Antibody variants against a plant cytochrome c oxidase subunit

The target is a subunit of cytochrome c oxidase from a flowering plant (Mesangiospermae), or possibly one domain of that subunit. The site combines two helical stretches and their neighbouring loops, including the C-terminal tail. The binder is an antibody Fv.

Target sequence: MDEIELKTAPVDFRFPTTNQSRHCFTRYIEFHRCVASKGEEAGECDKFAKYYRSLCPGEWVDKWNEQRESGTFAGPL

Starting Fv: VH: EVQLVESGGGLVQPGGSLRLSCAASGFSLYLYFMHWVRQAPGKGLEWVASIYTELDLISYADSVKGRFTISADTSKNTAYLQMNSLRAEDTAVYYCARGGDFDPSDPSYSFLSFDYWGQGTLVTVSS VL: DIQMTQSPSSLSASVGDRVTITCRASQSSSYSLAWYQQKPGKAPKLLIYSASTLQSGVPSRFSGSRSGTDFTLTISSLQPEDFATYYCQQAVFGRFTFGQGTKVEIK

This is the structural model for those sequences.
């Protein structure tokens, strides 16, 4: 039985879907909770970093990083 | 259409237990933060607990920690609040609320507002 | 814990008045602030999130602003349906705090 690998059109990151934005935020939180538990060098957390970097606009990540460092990040870390 | 319907409220004696349910429709509960917020008669709003089911992210207000447990059953699209060791000060209308949707202009904060609310279920703790 | 000090606790106003309600966050707070309207016997309704972004379907007479740790809800021209109690809400590290509320009554 032959299967055809289907490819989708590139995602327009200027206008992400609601699920994609939610997934971005969730993976960002998941990564930072992983690092807090296992340390930055654990390698186990690298997949979560890859996930949120592929989903999240860089400007959102930069803002969240600043918020975390200043103690004003709203999300559950 | 997004709807949240709370149930399970009633009269209970101090030290007793109740389980509240929040049946969600019009969206997948799995994809959203879900919250419980309560309001004592004639008083303001007090956040109680939150859950994000995909990552099992749970938080509680200090006033209920250790006594209340928030949970969700994604197959029933329903969130729950198990309330144990109830006290008179737990008397309130309990609302279920959904975390906000996406806004590309401010995605970091829109998720943390409460954009849809149920109509509430009354819990009365009285001897 | 984050504390939200909301003022005034109540006010009386006439239709057409400009109304201003203030919330002050204690110390270094998040910019994640929302405003809610609640009418008697009803659930709260989201008006504004992220301090100044109007929720879909909310009339443009509502606006929000921030100056440091002070947040303001303004109703530019009060309508009969705006007589209600208003709450602010903040989130920091997944914990949420409401202001004590401001009741807007007809004069």
């Amino acid at each position: 039985m032959d299967e055809i690998e289907l490819k989708t059109a590139p995602v327009d990151f200027r206008f992400p879907t609601t699920n994609q934005s939610r997934h971005c935020f969730t993976r960002y939180i998941e990564f930072h909770r992983c690092v807090a538990s296992k340390g930055e060098e654990a390698g186990e957390c690298d997949k979560f970093a890859k996930y949120y970097r592929s989903l999240c606009p860089g400007e959102w990540v930069d803002k969240w990083n600043e918020q975390r460092e200043s103690g004003t990040f709203a999300g559950p870390l | 259409e997004v709807q949240l319907v709370e149930s399970g409220g009633g009269l209970v004696q101090p030290g007793g237990s109740l389980r509240l349910s929040c049946a969600a429709s019009g969206f997948s509960l799995y994809l959203y933060f879900m919250h419980w917020v309560r309001q004592a008669p004639g008083k303001g709003l007090e956040w109680v607990a939150s859950i994000y089911t995909e990552l099992d992210l749970i938080s509680y207000a200090d006033s209920v920690k250790g006594r209340f447990t928030i949970s969700a059953d994604t197959s029933k699209n329903t969130a729950y609040l198990q309330m144990n060791s109830l006290r008179a000060e737990d008397t309130a209308v309990y609302y279920c609320a959904r975390g906000g949707d996406f806004d590309p202009s401010d995605p970091s904060y829109s998720f943390l507002s409460f954009d849809y609310w149920g109509q509430g279920t009354l819990v009365t703790v009285s001897s | 814990d984050i504390q939200m000090t909301q003022s005034p606790s109540s006010l009386s106003a006439s239709v057409g008045d400009r109304v201003t309600i203030t919330c002050r966050a204690s110390q270094s707070s998040s910019y994640s602030l929302a405003w809610y309207q609640q009418k008697p016997g009803k659930a709260p309704k989201l008006l504004i999130y992220s301090a100044s972004t109007l929720q879909s379907g909310v009339p443009s007479r509502f606006s929000g602003s921030r100056s440091g740790t002070d947040f303001t809800l303004t109703i530019s021209s009060l309508q009969p349906e705006d007589f209600a109690t208003y709450y602010c809400q903040q989130a920091v590290f997944g914990r949420f705090t409401f202001g004590q509320g401001t009741k807007v009554e007809i004069k």

Heavy- and light-chain residues carry the prefixes H: and L:, and target residues have none. Numbering runs sequentially along each chain and follows no antibody scheme. All structures and binding outcomes here are computed, not measured.

In the starting model, CDR-H1 and CDR-H2 lie against the helix bearing Arg22, Phe25 and Thr26. CDR-H3 reaches from there to Trp60, Trp64 and Gln67 in the other helical stretch, while CDR-L3 meets the tail around Phe73 and Ala74. Each variant is compared with its parent, the best design up to that point.

1. H:L31K/L:G94Y changes two residues that bond through their backbones, H:Leu31 in CDR-H1 to Arg22 and L:Gly94 in CDR-L3 to Ala74. The variant is predicted to bind more weakly, and the parent stays. It cannot be placed reliably on the target, so its contacts are unknown. Lysine may be repelled by Arg22, or tyrosine may crowd the tail, but the two effects cannot be separated here.

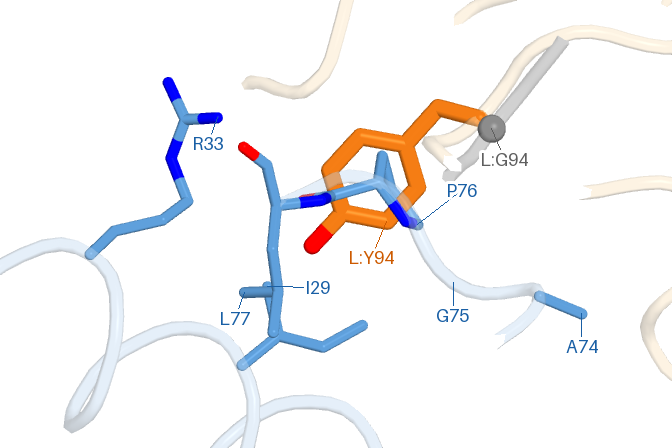
L:G94Y laid onto the parent's pose near Ala74, Gly75 and Pro76, with the old side chain gray, the new one orange and target residues blue. Only one of the repeated predictions is pictured each time, with dashes for its possible hydrogen bonds; some don't hold up in repeat predictions, and the text doesn't count them.

2. H:S108L replaces a CDR-H3 serine that hydrogen-bonds to Trp64 and rests against it. This variant is predicted to bind more tightly and becomes the parent. The leucine contacts Phe25, Phe73 and Ala74 instead. Elsewhere, H:Leu31 now leans on Arg22, while H:Tyr32 and H:Gly100 let go of it. Covering a hydrophobic patch between helix and tail is probably worth more than the serine's hydrogen bond.

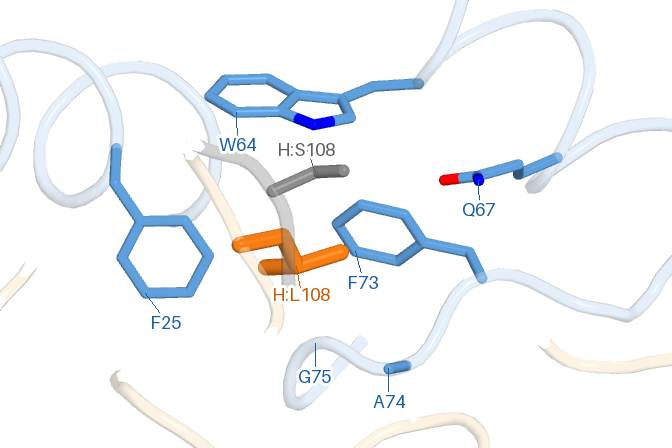
H:S108L with Phe25, Trp64, Phe73 and Ala74.

3. L:F93G removes a CDR-L3 ring that lies against Gly71, Phe73 and Leu77, at a position whose backbone bonds to Phe73 and Ala74. Binding is predicted to be tighter, and the mutation is kept. Glycine retains the backbone hydrogen bonds, and L:Tyr31 gains contact with Gln67. The main chain seems to be what matters here, and losing the ring may let loop and tail settle together more easily.

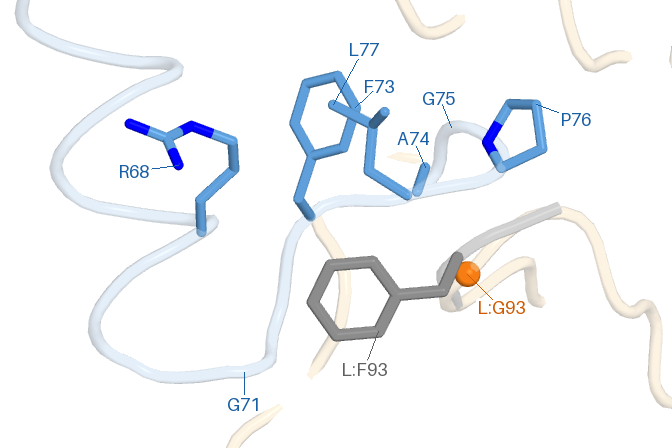
L:F93G beside the tail from Gly71 to Leu77.

4. H:D106E lengthens a CDR-H3 aspartate that only grazes Lys63. The prediction is for weaker binding, so aspartate stays. The glutamate does form a salt bridge with Lys63, and H:Tyr32 and H:Gly100 regain Arg22, but H:Phe102 loses Phe25 and L:Tyr31 loses Gln67. An ion pair between flexible side chains often contributes little, and this one may not repay the lost packing.

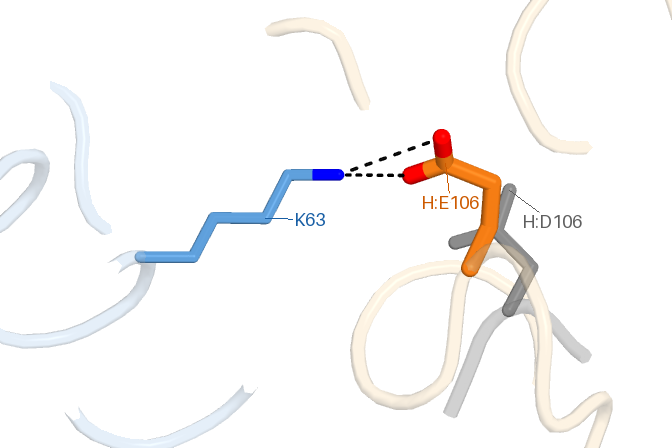
H:D106E next to Lys63.

5. H:F102Y adds a hydroxyl to the CDR-H3 ring that sits on Ser21 and Phe25, with its backbone bonded to Thr18. The variant is predicted to bind much more weakly and is dropped. No dependable pose emerges. One plausible reading is that the ring occupies a snug spot with neither room nor a partner for a hydroxyl.

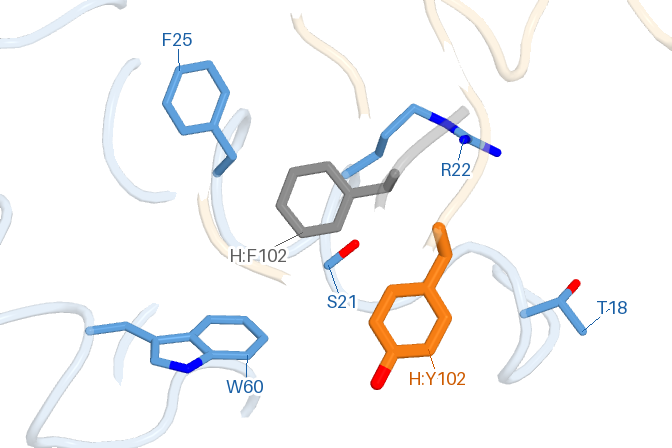
H:F102Y among Thr18, Ser21, Arg22, Phe25 and Trp60.

6. In H:L55Y, tyrosine replaces a CDR-H2 leucine lying across Thr26, Ile29 and Glu30. Predicted binding is weaker, and the parent is unchanged. The tyrosine finds no lasting contact. H:Leu57 picks up Ile29, but H:Tyr52 loses its hydrogen bond to Thr26, and H:Glu54 loses both Thr26 and its salt bridge with Arg27. The larger ring probably fits this helical surface poorly and unsettles its neighbours.

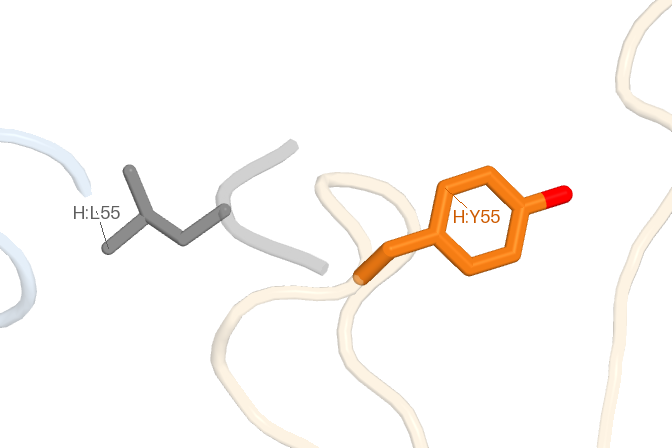
H:L55Y with the parent laid onto the variant's pose and no target residue near enough to draw.

7. H:D106S/H:F111R alters two CDR-H3 residues, the aspartate at the edge of Lys63 and a phenylalanine that rests on Phe25. Much weaker binding is predicted, and neither mutation is kept. The serine has no consistent contact, and the arginine lies against Arg22. H:Phe102 also loses Phe25, H:Pro107 loses Trp64 and L:Tyr31 loses Gln67. Trading an aromatic contact for a positive charge beside Arg22 looks costly, although the serine may share the blame.

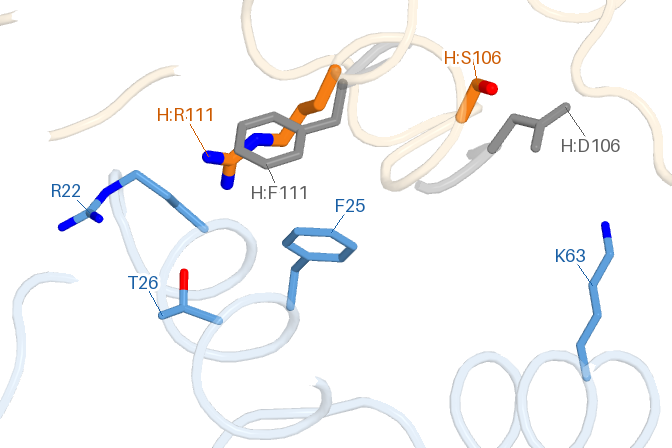
H:D106S/H:F111R with Arg22, Phe25, Thr26 and Lys63.

8. H:L31E puts an acid in place of the CDR-H1 leucine that leans on Arg22. The variant is predicted to bind more tightly and takes over as parent. Glutamate lies against Arg22 too, without a salt bridge, and L:Tyr31 loses Gln67. The contacts do not explain the gain, though a polar residue may suit this charged neighbourhood better than leucine does.

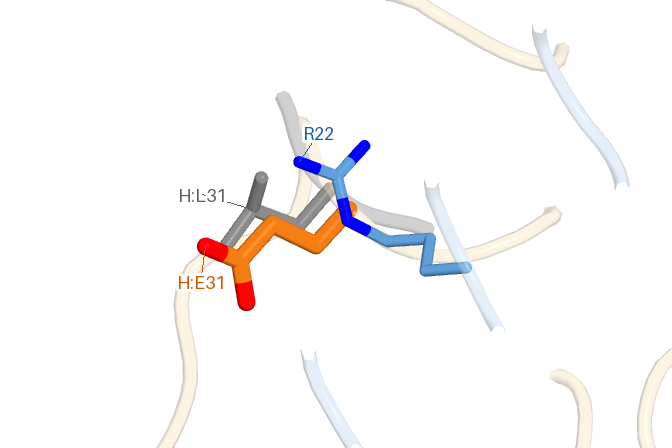
H:L31E beside Arg22.

9. H:E31G/L:Y31N removes that glutamate from Arg22 and replaces a CDR-L1 tyrosine that touches Thr72. Tighter binding is predicted, and both mutations are carried forward. The glycine only brushes Arg22, and the asparagine has no stable contact. H:Tyr52 loses a hydrogen bond to Arg22, while H:Leu108 and H:Tyr109 lose Ala74. These losses offer no explanation, and neither mutation can be credited alone. Evidently this design can do without an acid at H:31.

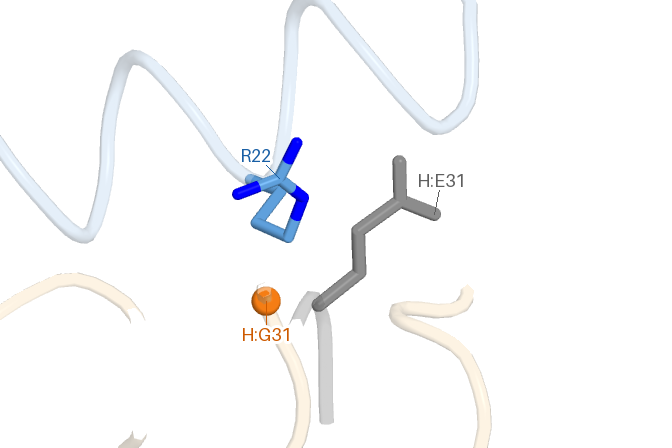
H:E31G beside Arg22.

10. H:F102Y is now made in a parent whose phenylalanine nestles among Ser21, Arg22, Phe25, Trp60 and Trp64. It is predicted to bind far more weakly and is discarded. Of those partners, tyrosine keeps only Ser21. H:Gly31, H:Tyr32 and H:Gly100 gain contacts with Arg22, but H:Glu54 loses its salt bridge to it. The same result in two backgrounds supports the idea that this largely aromatic pocket does not accommodate the hydroxyl.

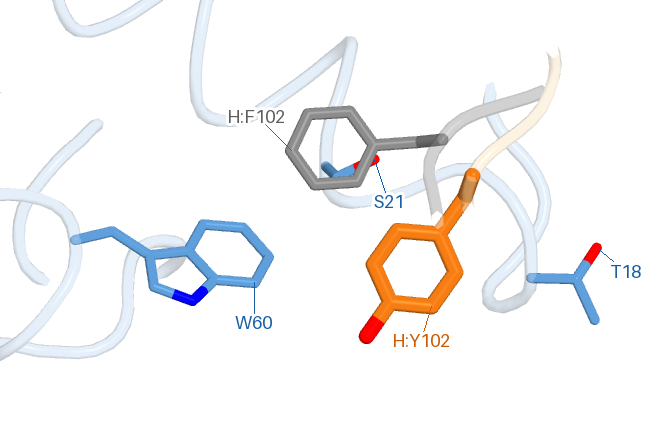
H:F102Y with the parent laid onto the variant's pose, showing Thr18, Ser21 and Trp60.

11. H:L55N swaps the leucine on Thr26, Ile29 and Glu30 for a polar residue of similar size. This variant is predicted to bind more weakly, so leucine remains. Asparagine merely skims Thr26 and Glu30. CDR-H3 contacts shift as well: H:Leu108 leaves Phe25 and Phe73 for Lys63, H:Phe111 loses Arg22, and H:Pro104 gains Thr17. Taken with the tyrosine result, this suggests that the position needs both leucine's shape and its hydrophobicity.

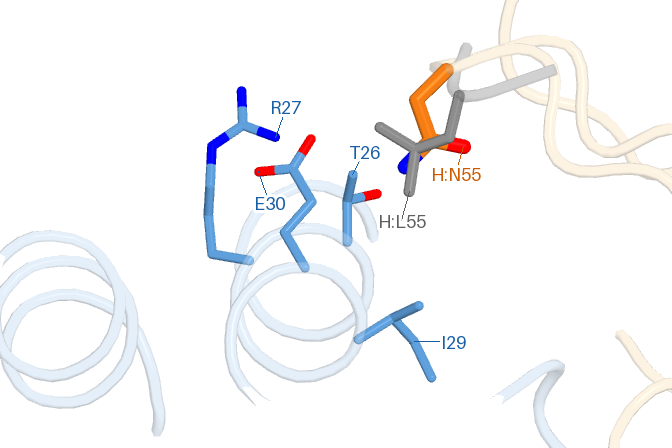
H:L55N with Thr26, Arg27, Ile29 and Glu30.

12. L:G94N gives a side chain to the CDR-L3 glycine whose backbone bonds to Ala74 and Gly75. Predicted binding is much weaker, and glycine stays. The asparagine touches Pro76, but the backbone bonds are gone, as is the one from L:Gly93 to Ala74. H:Phe111 also loses Arg22. Close main-chain pairing probably requires glycine's small size or conformational freedom, which would also fit the result for the variant containing L:G94Y.

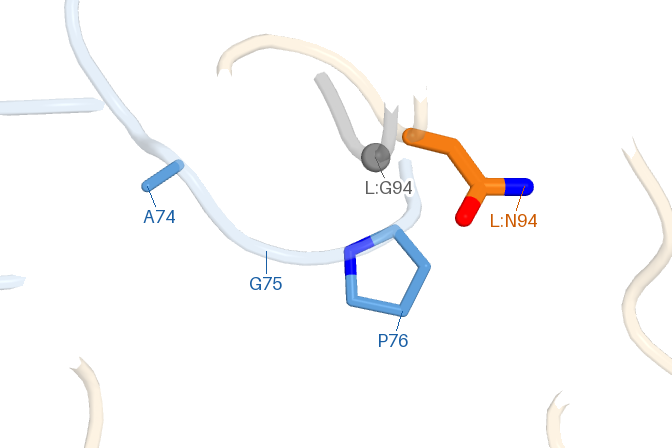
L:G94N against Ala74, Gly75 and Pro76.

13. L:S30Y enlarges a CDR-L1 serine that lies just within reach of Gln67, Thr72 and Ala74. The variant is predicted to bind more weakly and is set aside. Tyrosine settles on Gln67 and Thr72, and H:Leu108 and H:Tyr109 regain Ala74, but the salt bridge from H:Glu54 to Arg22 disappears. Added contact on this polar rim may not offset that loss across the interface.

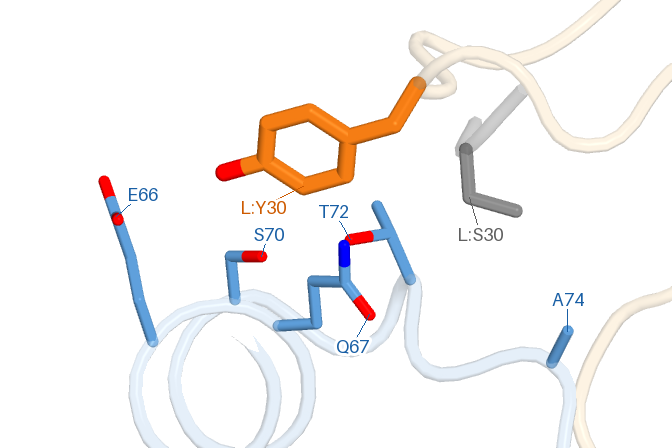
L:S30Y near Gln67, Ser70, Thr72 and Ala74.

14. L:S29L changes the adjacent serine, which has only a glancing contact with Thr72. Weaker binding is predicted, and the parent stands. Leucine makes the same marginal contact, so the contacts give no clear reason. It may simply add hydrophobic surface that the target cannot cover.

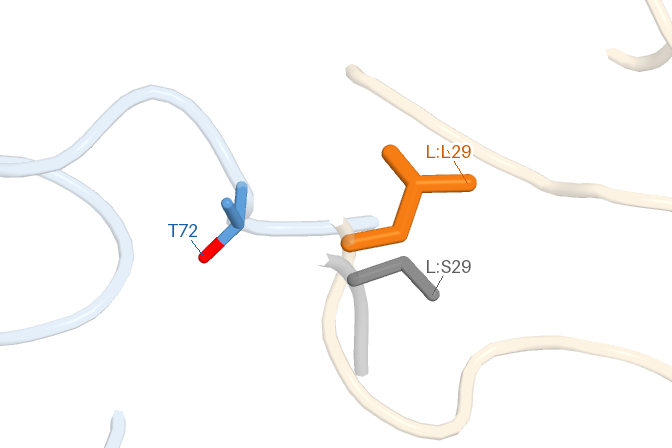
L:S29L near Thr72.

15. H:L57P replaces the CDR-H2 leucine that spans Arg33 on the helix and Pro76 in the tail. This variant is predicted to bind much more weakly and is not kept. Proline retains Pro76 but not Arg33, and H:Glu54 loses its salt bridge with Arg27. Its shorter reach and constrained backbone probably both disturb the way this loop sits on the helix.

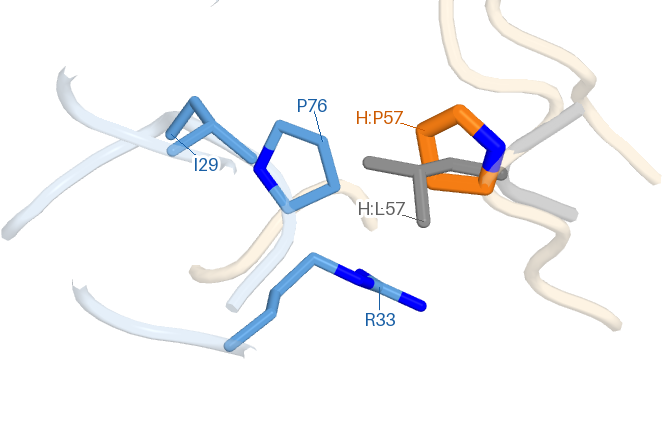
H:L57P with Ile29, Arg33 and Pro76.

16. H:L112F puts a ring in place of the CDR-H3 leucine that rests on Ala74. Binding is predicted to be weaker, so leucine is retained. The new ring reaches Phe25 and Gly75 as well as Ala74, but H:Phe102 loses Arg22 and Phe25. The extra bulk seems to compete with a neighbour that was already well placed.

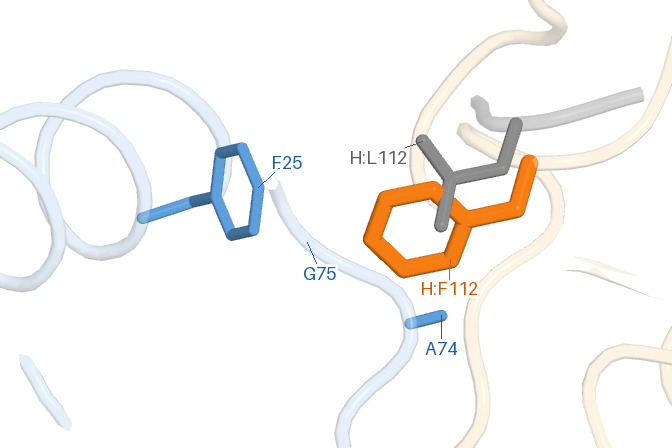
H:L112F with Phe25, Ala74 and Gly75.

The best design overall is variant 9, which differs from the start by H:L31G/H:S108L/L:Y31N/L:F93G. It is predicted to bind much more tightly than the starting Fv, and its interface is modelled with confidence.

Final Fv: VH: EVQLVESGGGLVQPGGSLRLSCAASGFSLYGYFMHWVRQAPGKGLEWVASIYTELDLISYADSVKGRFTISADTSKNTAYLQMNSLRAEDTAVYYCARGGDFDPSDPLYSFLSFDYWGQGTLVTVSS VL: DIQMTQSPSSLSASVGDRVTITCRASQSSSNSLAWYQQKPGKAPKLLIYSASTLQSGVPSRFSGSRSGTDFTLTISSLQPEDFATYYCQQAVGGRFTFGQGTKVEIK

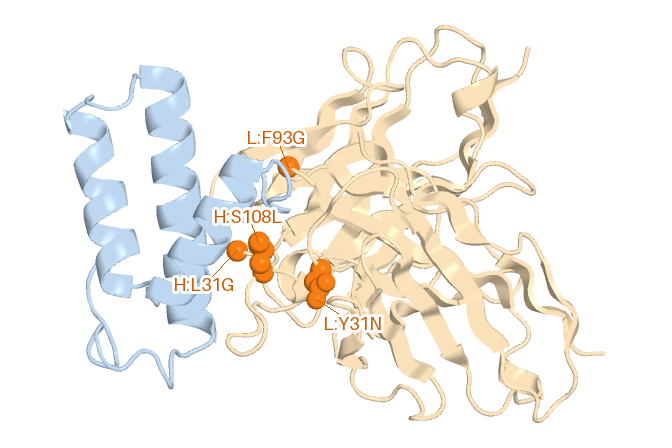
The whole final complex, with the target pale blue, the binder pale orange and side chains that differ from the start as orange spheres.

The predictions favor a hydrophobic centre built around Phe25. It is covered by H:Phe33, H:Tyr52, H:Phe102, H:Leu108 and H:Phe111, with H:Phe102 extending to Trp60 and Trp64, and H:Leu108 to Phe73. The preferred side chains are phenylalanine at H:102, leucine over serine at H:108, and leucine over phenylalanine at H:112. Along the helix, leucines at H:55 and H:57 suit the surface from Thr26 to Arg33. The modelled polar anchors, untested by mutation, are H:Glu54 with Arg22 and Arg27, H:Tyr52 with Thr26, and H:Tyr109 with Gln67. The tail is held mainly through its backbone, from Phe73 to Gly75, and glycine is favored at both L:93 and L:94.

The predictions argue against a hydroxyl on the H:102 ring, a side chain at L:94, proline at H:57, an aromatic or polar replacement at H:55, and bulk at L:29 or L:30. Positive charge near Arg22 is also suspect, though it appears only in double mutants. A new salt bridge or extra contact is not enough in itself, especially when it comes at the expense of the packing on Phe25, the salt bridges of H:Glu54 or the backbone pairing with the tail.